Student: The target is a LIM zinc-binding domain-containing protein from Nitrososphaerota: MGLFGKKPLFCAVCKKELKHKYKPSEEWNMEGYLCSDCHIEKTKEFAMKSQSTDRCAVCKADLGDIAVKPRWQWEMEAGTLLCQPCFNKKDAEYNKKLNFCAVCGTKIGFVRYNPKPAWKIQGQMCRKCWDVRNAQK
The starting design is a 76-residue minibinder: DEEKMDGMVKYMVELIKEVLKNKGILTRTQAKILEVLFKKIEKNDLKDELIKKLKKQKNSKELIKLYKRVKKEVLQ

Folding the sequences together gives this model.
């Protein structure tokens, strides 16, 4: 009859004896325990079942599985999502703004200069333009 | 073959490598999967095994940096 000690547990899906037991997520409505492989497959299944109702903040297209968070430097509203093409466009615009002087438009060399807040200039500056501006009132 | 790696750890290593290959960008499906599996890794005391396996990879420094960032991003 009964053996004293641990009784074997079996995966609720594949019925194999468990070496490591993983509890299903509550939303799966499953009893018992899973092996790693079956738990991974259930995790994938439920992750893929999610229907996205989100839209790209720029182009308003329905977002599927590919939804990209904006870079924090873009200061967009929290929770904002973009499609890949709109992210790529904004990223290209950001990199251009970062790499070209906001005053003279020339490509910025090794060192970028931040405008002083009082100057109300958006973007980055080359050394020459920064020095000229700093010498002004 | 003296040690067997847990299937959960093996999958997590491969998933993190996939994210690195995609320049660190997570899809929504990957983010949902990682959220669930990071919690299982922690609950089952597999974190050290996961880190150990990531350190054995060819690009281990990049993978460890990515692991830390992804974990924070997914679990915040």
């Amino acid at each position: 009859m009964g053996l004293f000690g641990k009784k074997p547990l079996f995966c609720a899906v594949c019925k194999k004896e468990l070496k490591h037991k993983y509890k299903p997520s509550e939303e799966w409505n499953m009893e018992g325990y899973l092996c790693s492989d079956c738990h991974i497959e259930k995790t994938k299944e439920f992750a893929m079942k999610s229907q996205s109702t989100d839209r790209c903040a720029v182009c308003k297209a329905d977002l599927g599985d590919i939804a990209v968070k904006p870079r924090w430097q873009w200061e967009m509203e929290a929770g904002t999502l973009l499609c890949q093409p709109c992210f790529n466009k904004k990223d290209a615009e950001y990199n251009k703004k970062l790499n070209f002087c906001a005053v003279c438009g020339t490509k910025i060399g090794f060192v970028r200069y931040n405008p002083k807040p009082a100057w109300k200039i958006q973007g980055q500056m080359c050394r020459k333009c920064w020095d000229v501006r700093n010498a002004q009132k | 073959d003296e040690e067997k790696m847990d299937g959960m750890v093996k999958y997590m290593v491969e998933l993190i490598k996939e994210v690195l290959k995609n320049k660190g960008i997570l899809t929504r499906t990957q983010a949902k999967i990682l959220e669930v599996l990071f919690k299982k890794i922690e609950k089952n005391d597999l974190k050290d095994e996961l880190i150990k396996k990531l350190k054995k990879q060819k690009n281990s420094k990049e993978l460890i940096k990515l692991y830390k960032r992804v974990k924070k991003e997914v679990l915040q």

Tutor: All structures and binding changes here are computed predictions, not measurements.

Student: What does L26S+L46E+Q76Y do to the binder?

Tutor: Predicted binding is far weaker, with no reliable pose. Binder Leu26 and Leu46 only graze target Ala67 and Tyr22, and Gln76 has no stable contact, so the interface explains little. Losing the leucines might destabilize the binder itself.

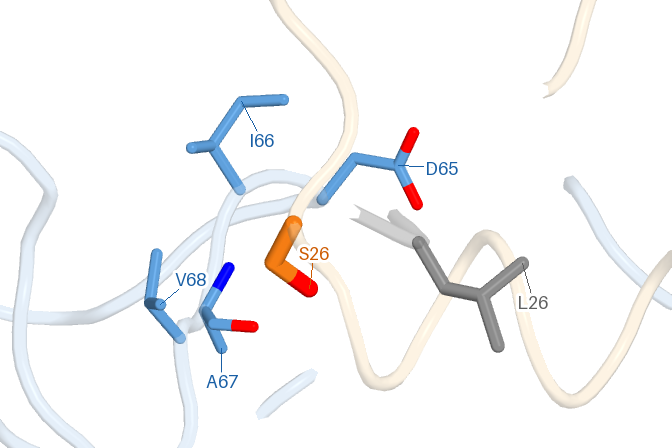
L26S overlaid on the template's pose near target Asp65 to Val68, with the old side chain gray, the new one orange and target residues blue. Here and below, any dashes link polar atoms that lie close in one sampled model; the description keeps to bonds found in a majority of the models.

Student: And T29I+S60G+L66A?

Tutor: It scores about level with the template, which stays. On helix 2, binder Thr29 hydrogen-bonds to target Asp65, whereas Ile29 rests against target Ala47, perhaps an even trade of polar for nonpolar contact. Binder Ile25 also reaches target Phe87. Positions 60 and 66 remain off the interface.

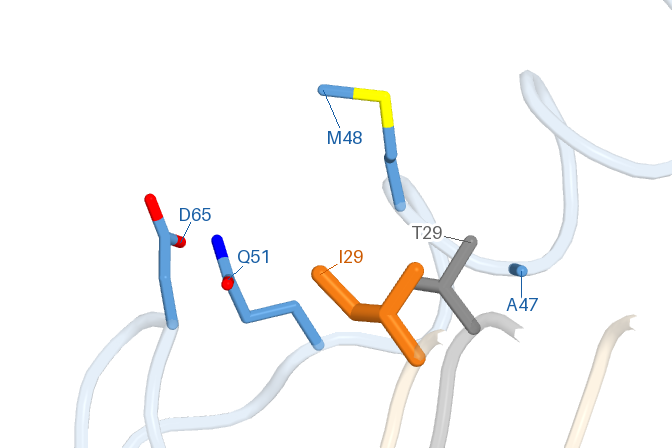
T29I with target Ala47, Met48, Gln51 and Asp65.

Student: What about M8Y+T27E+N44H?

Tutor: This mutant scores far below the template and cannot be placed confidently. In the template, binder Met8 on helix 1 nestles among target Tyr22, Ser36, His39 and Ile40, Asn44 also touches Tyr22, and Thr27 brushes target Asp65. Rigid rings may fit poorly around Tyr22, or Glu27 may repel Asp65.

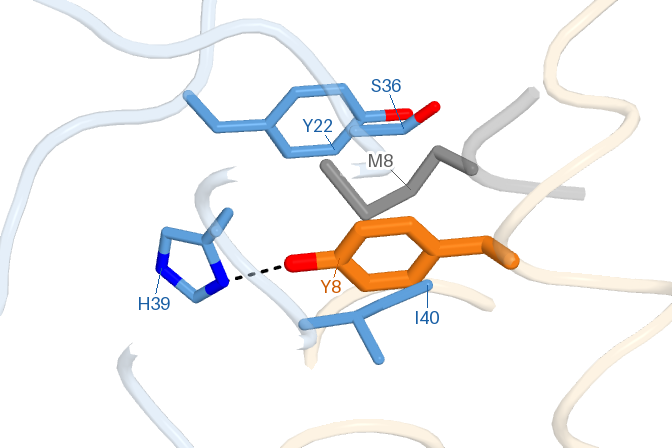
M8Y with target Tyr22, Ser36, His39 and Ile40.

Student: How does Y11W+R28K+L46V fare?

Tutor: Predicted binding is much weaker, and the pose is uncertain. The template's Tyr11 lies against target Ile40 and Lys44, while its Arg28 hydrogen-bonds to target Ser52 and forms a salt bridge with Asp54. Tryptophan is bulkier and lysine offers fewer hydrogen bonds, but no single cause is isolated.

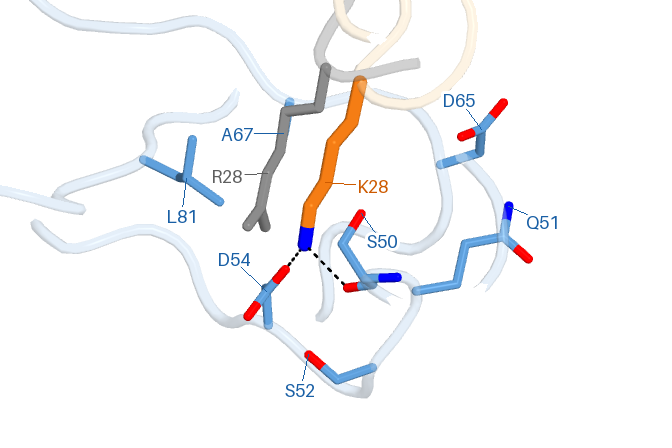
R28K with target Ser52, Asp54, Asp65 and Ala67.

Student: What happens with M8Y+K40E+N59E?

Tutor: It scores below the template. Binder Tyr8 keeps methionine's neighbors and hydrogen-bonds to target His39, so the ring can fit. Glu40, however, loses the hydrogen bond from binder Lys40 to the backbone of target Lys23, and binder Asn44 leaves target Tyr22. Glutamate cannot donate to a backbone carbonyl, which may explain the drop. Position 59 makes no lasting contact.

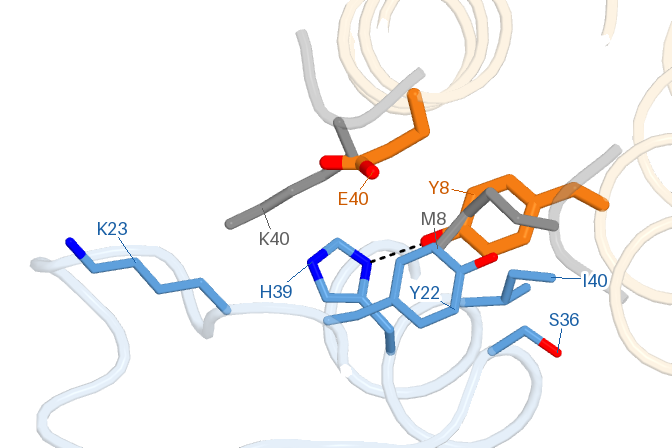
M8Y and K40E with target Tyr22, Lys23, Ser36, His39 and Ile40.

Student: And G7P+V36I+E73T?

Tutor: Predicted binding is stronger, and this becomes the template. Pro7, at the start of helix 1, settles against target Ser36, which glycine only skimmed. Ile36 keeps valine's contact with target Thr43 and extends to Phe46. Binder Asp6 gains a hydrogen bond to target Ser36, and binder Lys32 meets Phe46 too. Thr73 has no steady partner, so fuller packing at 7 and 36 is the likelier explanation.

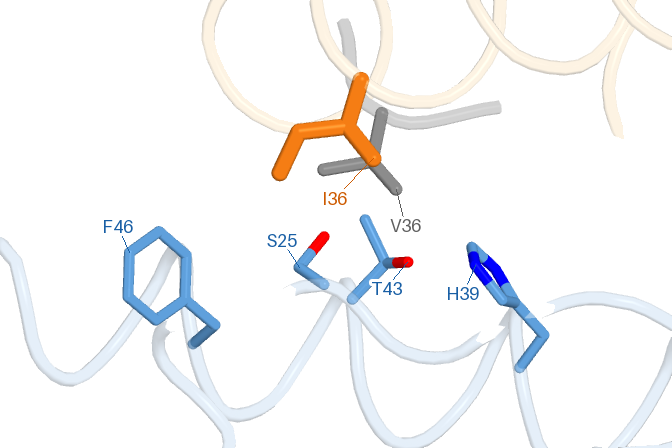
V36I with target His39, Thr43 and Phe46.

Student: What does D6Y+T27K+R28K give?

Tutor: A mutant scoring far below the template. Binder Asp6 hydrogen-bonds to target Tyr22 and Ser36; Tyr6 merely grazes target His20, and binder Met8 slips off target Ser36 and Ile40. Lys27 touches target Asp65, but Lys28 lacks arginine's links to target Ser52 and Asp54. Both ends of the interface seem to loosen.

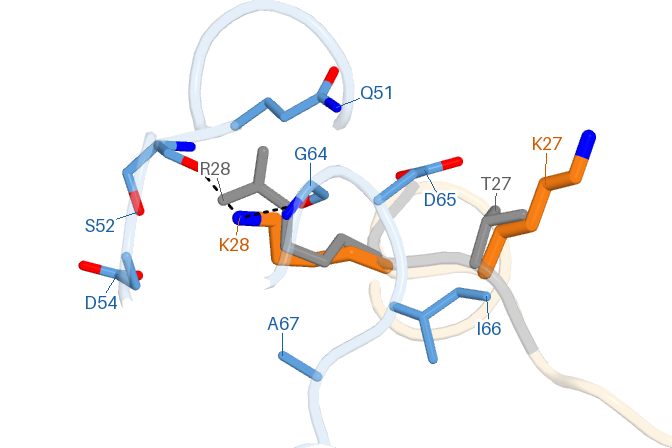
R28K and T27K near target Ser52, Asp54 and Asp65, with the old binder overlaid on the new pose.

Student: How about R28K+K40Q+K72R?

Tutor: Predicted binding is essentially unchanged, so the template stays. Here binder Lys28 keeps the salt bridge to target Asp54, showing that lysine can be tolerated. Gln40 preserves the packing on target Tyr22 and His39 and the bond to the Lys23 backbone, suggesting that position needs a hydrogen-bond donor more than a charge. Arg72 finds no stable partner.

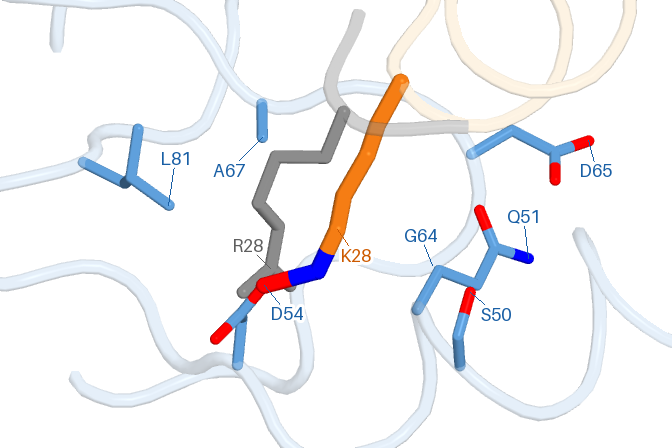
R28K with target Gln51, Asp54 and Asp65.

Student: And D6N+I33V+I36L?

Tutor: That scores below the template. Binder Asn6 still bonds to target Tyr22 but no longer to Ser36. On helix 2, the shorter Val33 keeps target Thr43 and Lys44 but misses Ala47, while Leu36 retains isoleucine's partners. Binder Met8 and Tyr11 also shed contacts, so several small losses may add up.

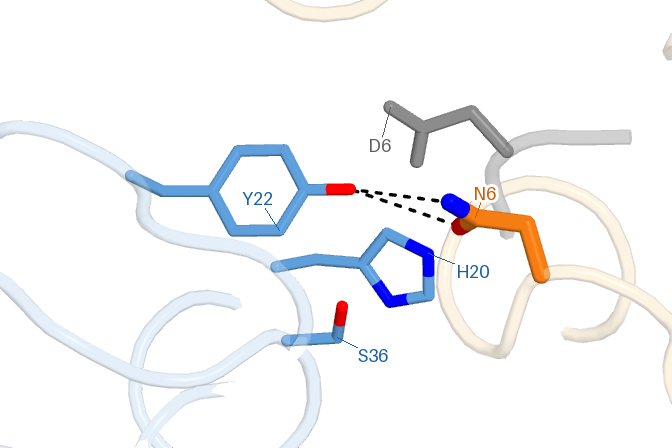
D6N with target His20, Tyr22 and Ser36.

Student: What comes of K23R+L26F+K40D?

Tutor: Far weaker predicted binding, without a dependable pose. The binder's loop residues Lys23 and Leu26 have little or no target contact. Asp40 is the clearer suspect: like glutamate, it cannot donate the hydrogen bond to the target's Lys23 backbone, and it is shorter still.

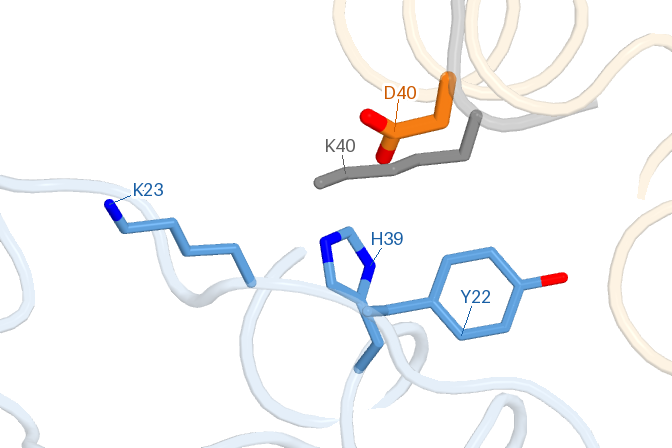
K40D with target Tyr22, Lys23 and His39.

Student: What about Y11H+K23R+R28F?

Tutor: It scores far below the template, with no trustworthy placement. Binder His11 would offer target Ile40 a smaller, more polar ring, and Phe28 cannot pair with target Asp54. Either could matter, and the recurring K23R is not cleared.

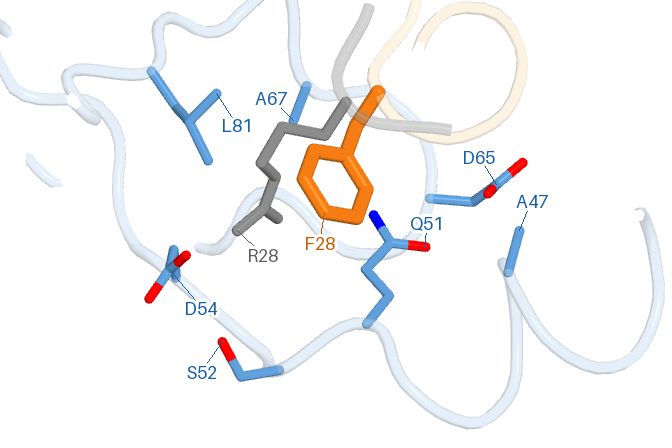
R28F with target Ser52, Asp54, Asp65 and Ala67.

Student: And P7N+Y11L+L46V?

Tutor: Predicted binding is much weaker, and no convincing pose emerges. The binder gives up both the proline against target Ser36 and the ring against target Ile40 and Lys44. Every Tyr11 replacement so far accompanies a large drop, though never alone; L46V also appears in two of those mutants.

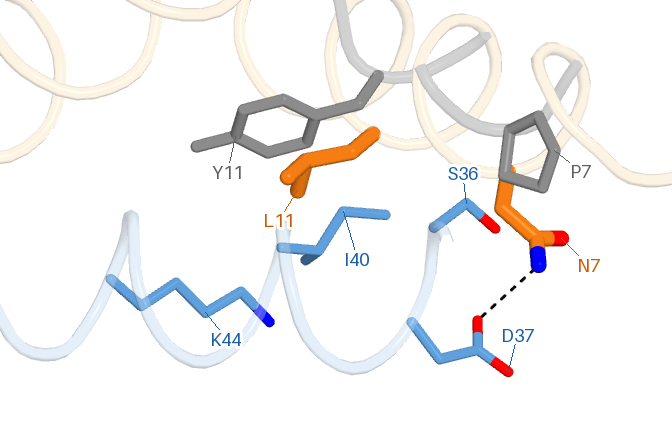
P7N and Y11L with target Ser36, Asp37, Ile40 and Lys44.

Student: How does R28I+I36V+L46M compare?

Tutor: It scores below the template. Binder Ile28 still touches target Ala67, but the polar links to Ser52 and Asp54 disappear. Val36 loses target Phe46, consistent with a longer side chain being useful there. Met46 gains packing on target Tyr22, apparently too little to compensate.

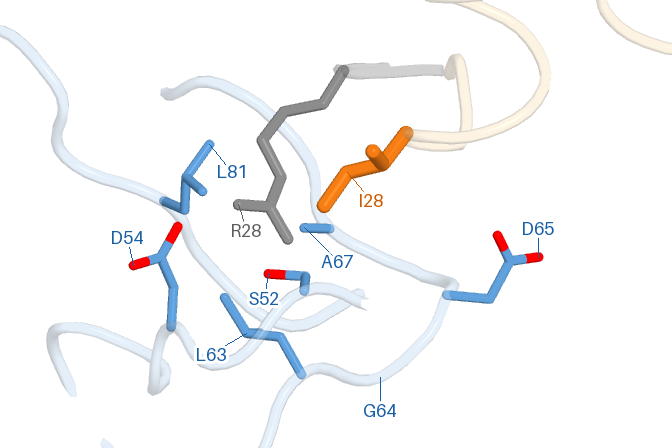
R28I with target Ser52, Asp54, Asp65 and Ala67.

Student: What does R28K+T29I+L37F do?

Tutor: Predicted binding is far weaker, leaving the pose unresolved. R28K and T29I have each appeared in a neutral mutant, so suspicion falls on Phe37, which may be too bulky where binder Leu37 meets target Thr43. Changing neighbors 28 and 29 together could also be responsible.

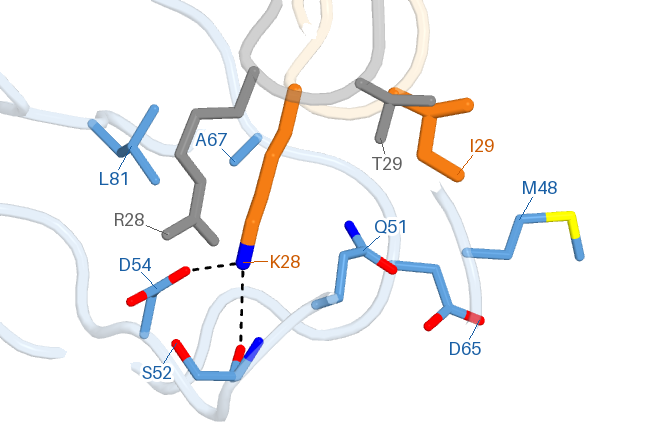
R28K and T29I with target Met48, Gln51, Asp54 and Asp65.

Student: And T29I+R69D+K72R?

Tutor: This scores above the template and replaces it. Binder Ile29 swaps threonine's hydrogen bond to target Gln51 for nonpolar contact with Met48. Helix 4 now engages target Trp72: Asp69 hydrogen-bonds to it and Arg72 lies against it. Binder Leu26 and Arg28 form backbone hydrogen bonds with target Lys69 and Ala67, while Arg28 releases Ser52 and Asp54. Since T29I and K72R each appeared in neutral mutants, Asp69 or the combination may make the difference.

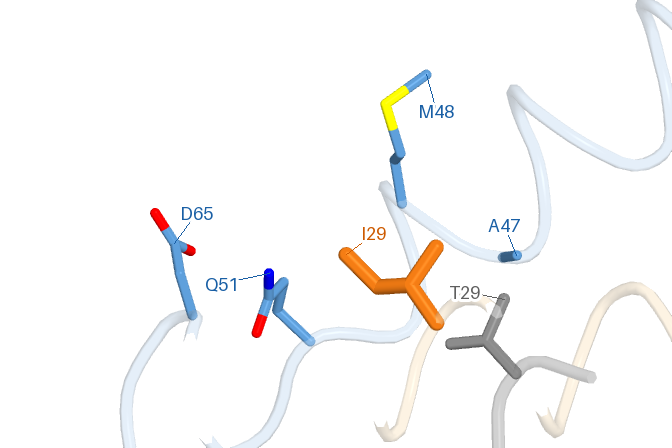
T29I with target Ala47, Met48, Gln51 and Asp65.

Student: What about G24D+K32A+R72M?

Tutor: It scores far below the new template and has no credible pose. Alanine removes the long chain that binder Lys32 lays across target Phe46 and Ala47. Met72 lacks arginine's flat, charged group, which suits an aromatic ring like target Trp72. Replacing Gly24 might also strain the binder's loop.

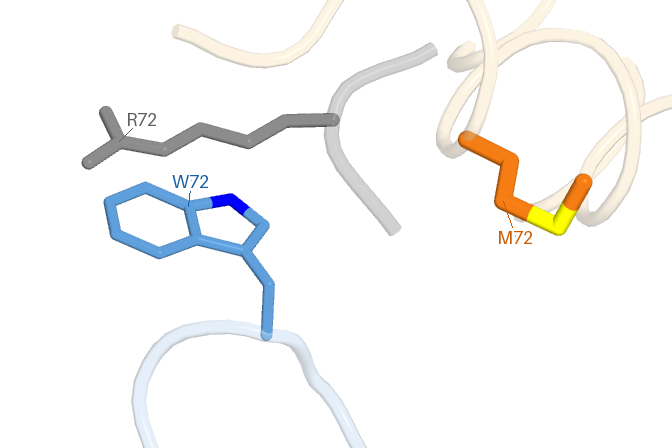
R72M overlaid on the template's pose beside target Trp72.

Student: And M8A+K23G+A31S?

Tutor: Predicted binding is weaker. Binder Ala8 only skims target Ser36 and Ile40, probably leaving methionine's space unfilled, and binder Ile36 loses target Phe46. Ser31 keeps alanine's contact with target Lys69. New hydrogen bonds, from the binder's Gly23 backbone to target Arg71 and from its Lys40 to target Ser36 and His39, do not appear to offset the losses.

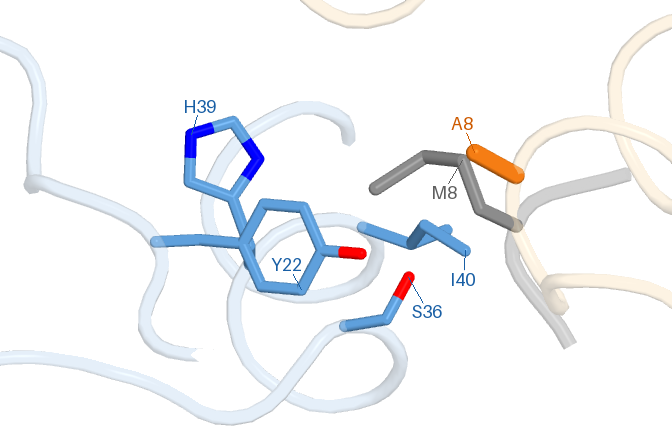
M8A with target Tyr22, Ser36, His39 and Ile40.

Student: Which design is best overall?

Tutor: The one carrying G7P+T29I+V36I+R69D+K72R+E73T. It scores far above the start, with a confidently predicted interface: DEEKMDPMVKYMVELIKEVLKNKGILTRIQAKILEILFKKIEKNDLKDELIKKLKKQKNSKELIKLYKDVKRTVLQ

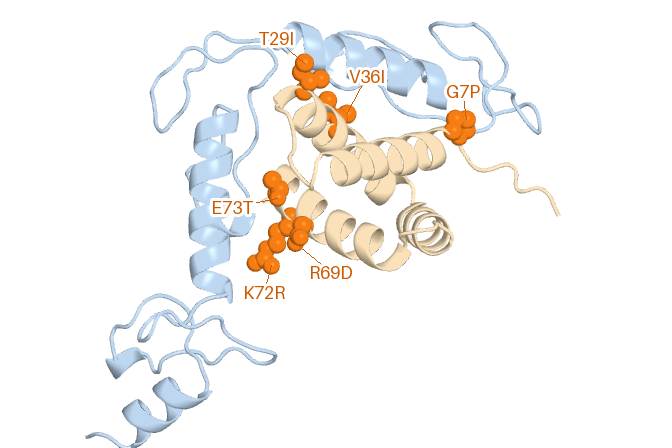
The final complex, with the target pale blue, the binder pale orange and side chains that differ from the start as orange spheres.

Student: So what does this target want from a binder?

Tutor: The predictions favor close packing along the target helix from Ser36 to Met48. Around binder helix 1, that means Asp6 bonding to target His20, Tyr22 and Ser36, proline at 7, a sizable side chain such as Met8, and Tyr11 over target Ile40 and Lys44. On helix 2, they favor Ile29, Ile33, Ile36, Leu37 and the long Lys32, plus a donor at 40, lysine or glutamine, for the target's Lys23 backbone.

They also favor backbone pairing of binder Leu26 and Arg28 with target Lys69 and Ala67, and binder Asp69 and Arg72 against target Trp72. The salt bridge to target Asp54 appears dispensable once those form.

The predictions disfavor mutants with an acid at 40, shorter side chains at 8, 32, 33 or 36, a ring at 37, or replacements for Asp6 or Tyr11. Because substitutions always come in groups, each single-position preference remains an inference.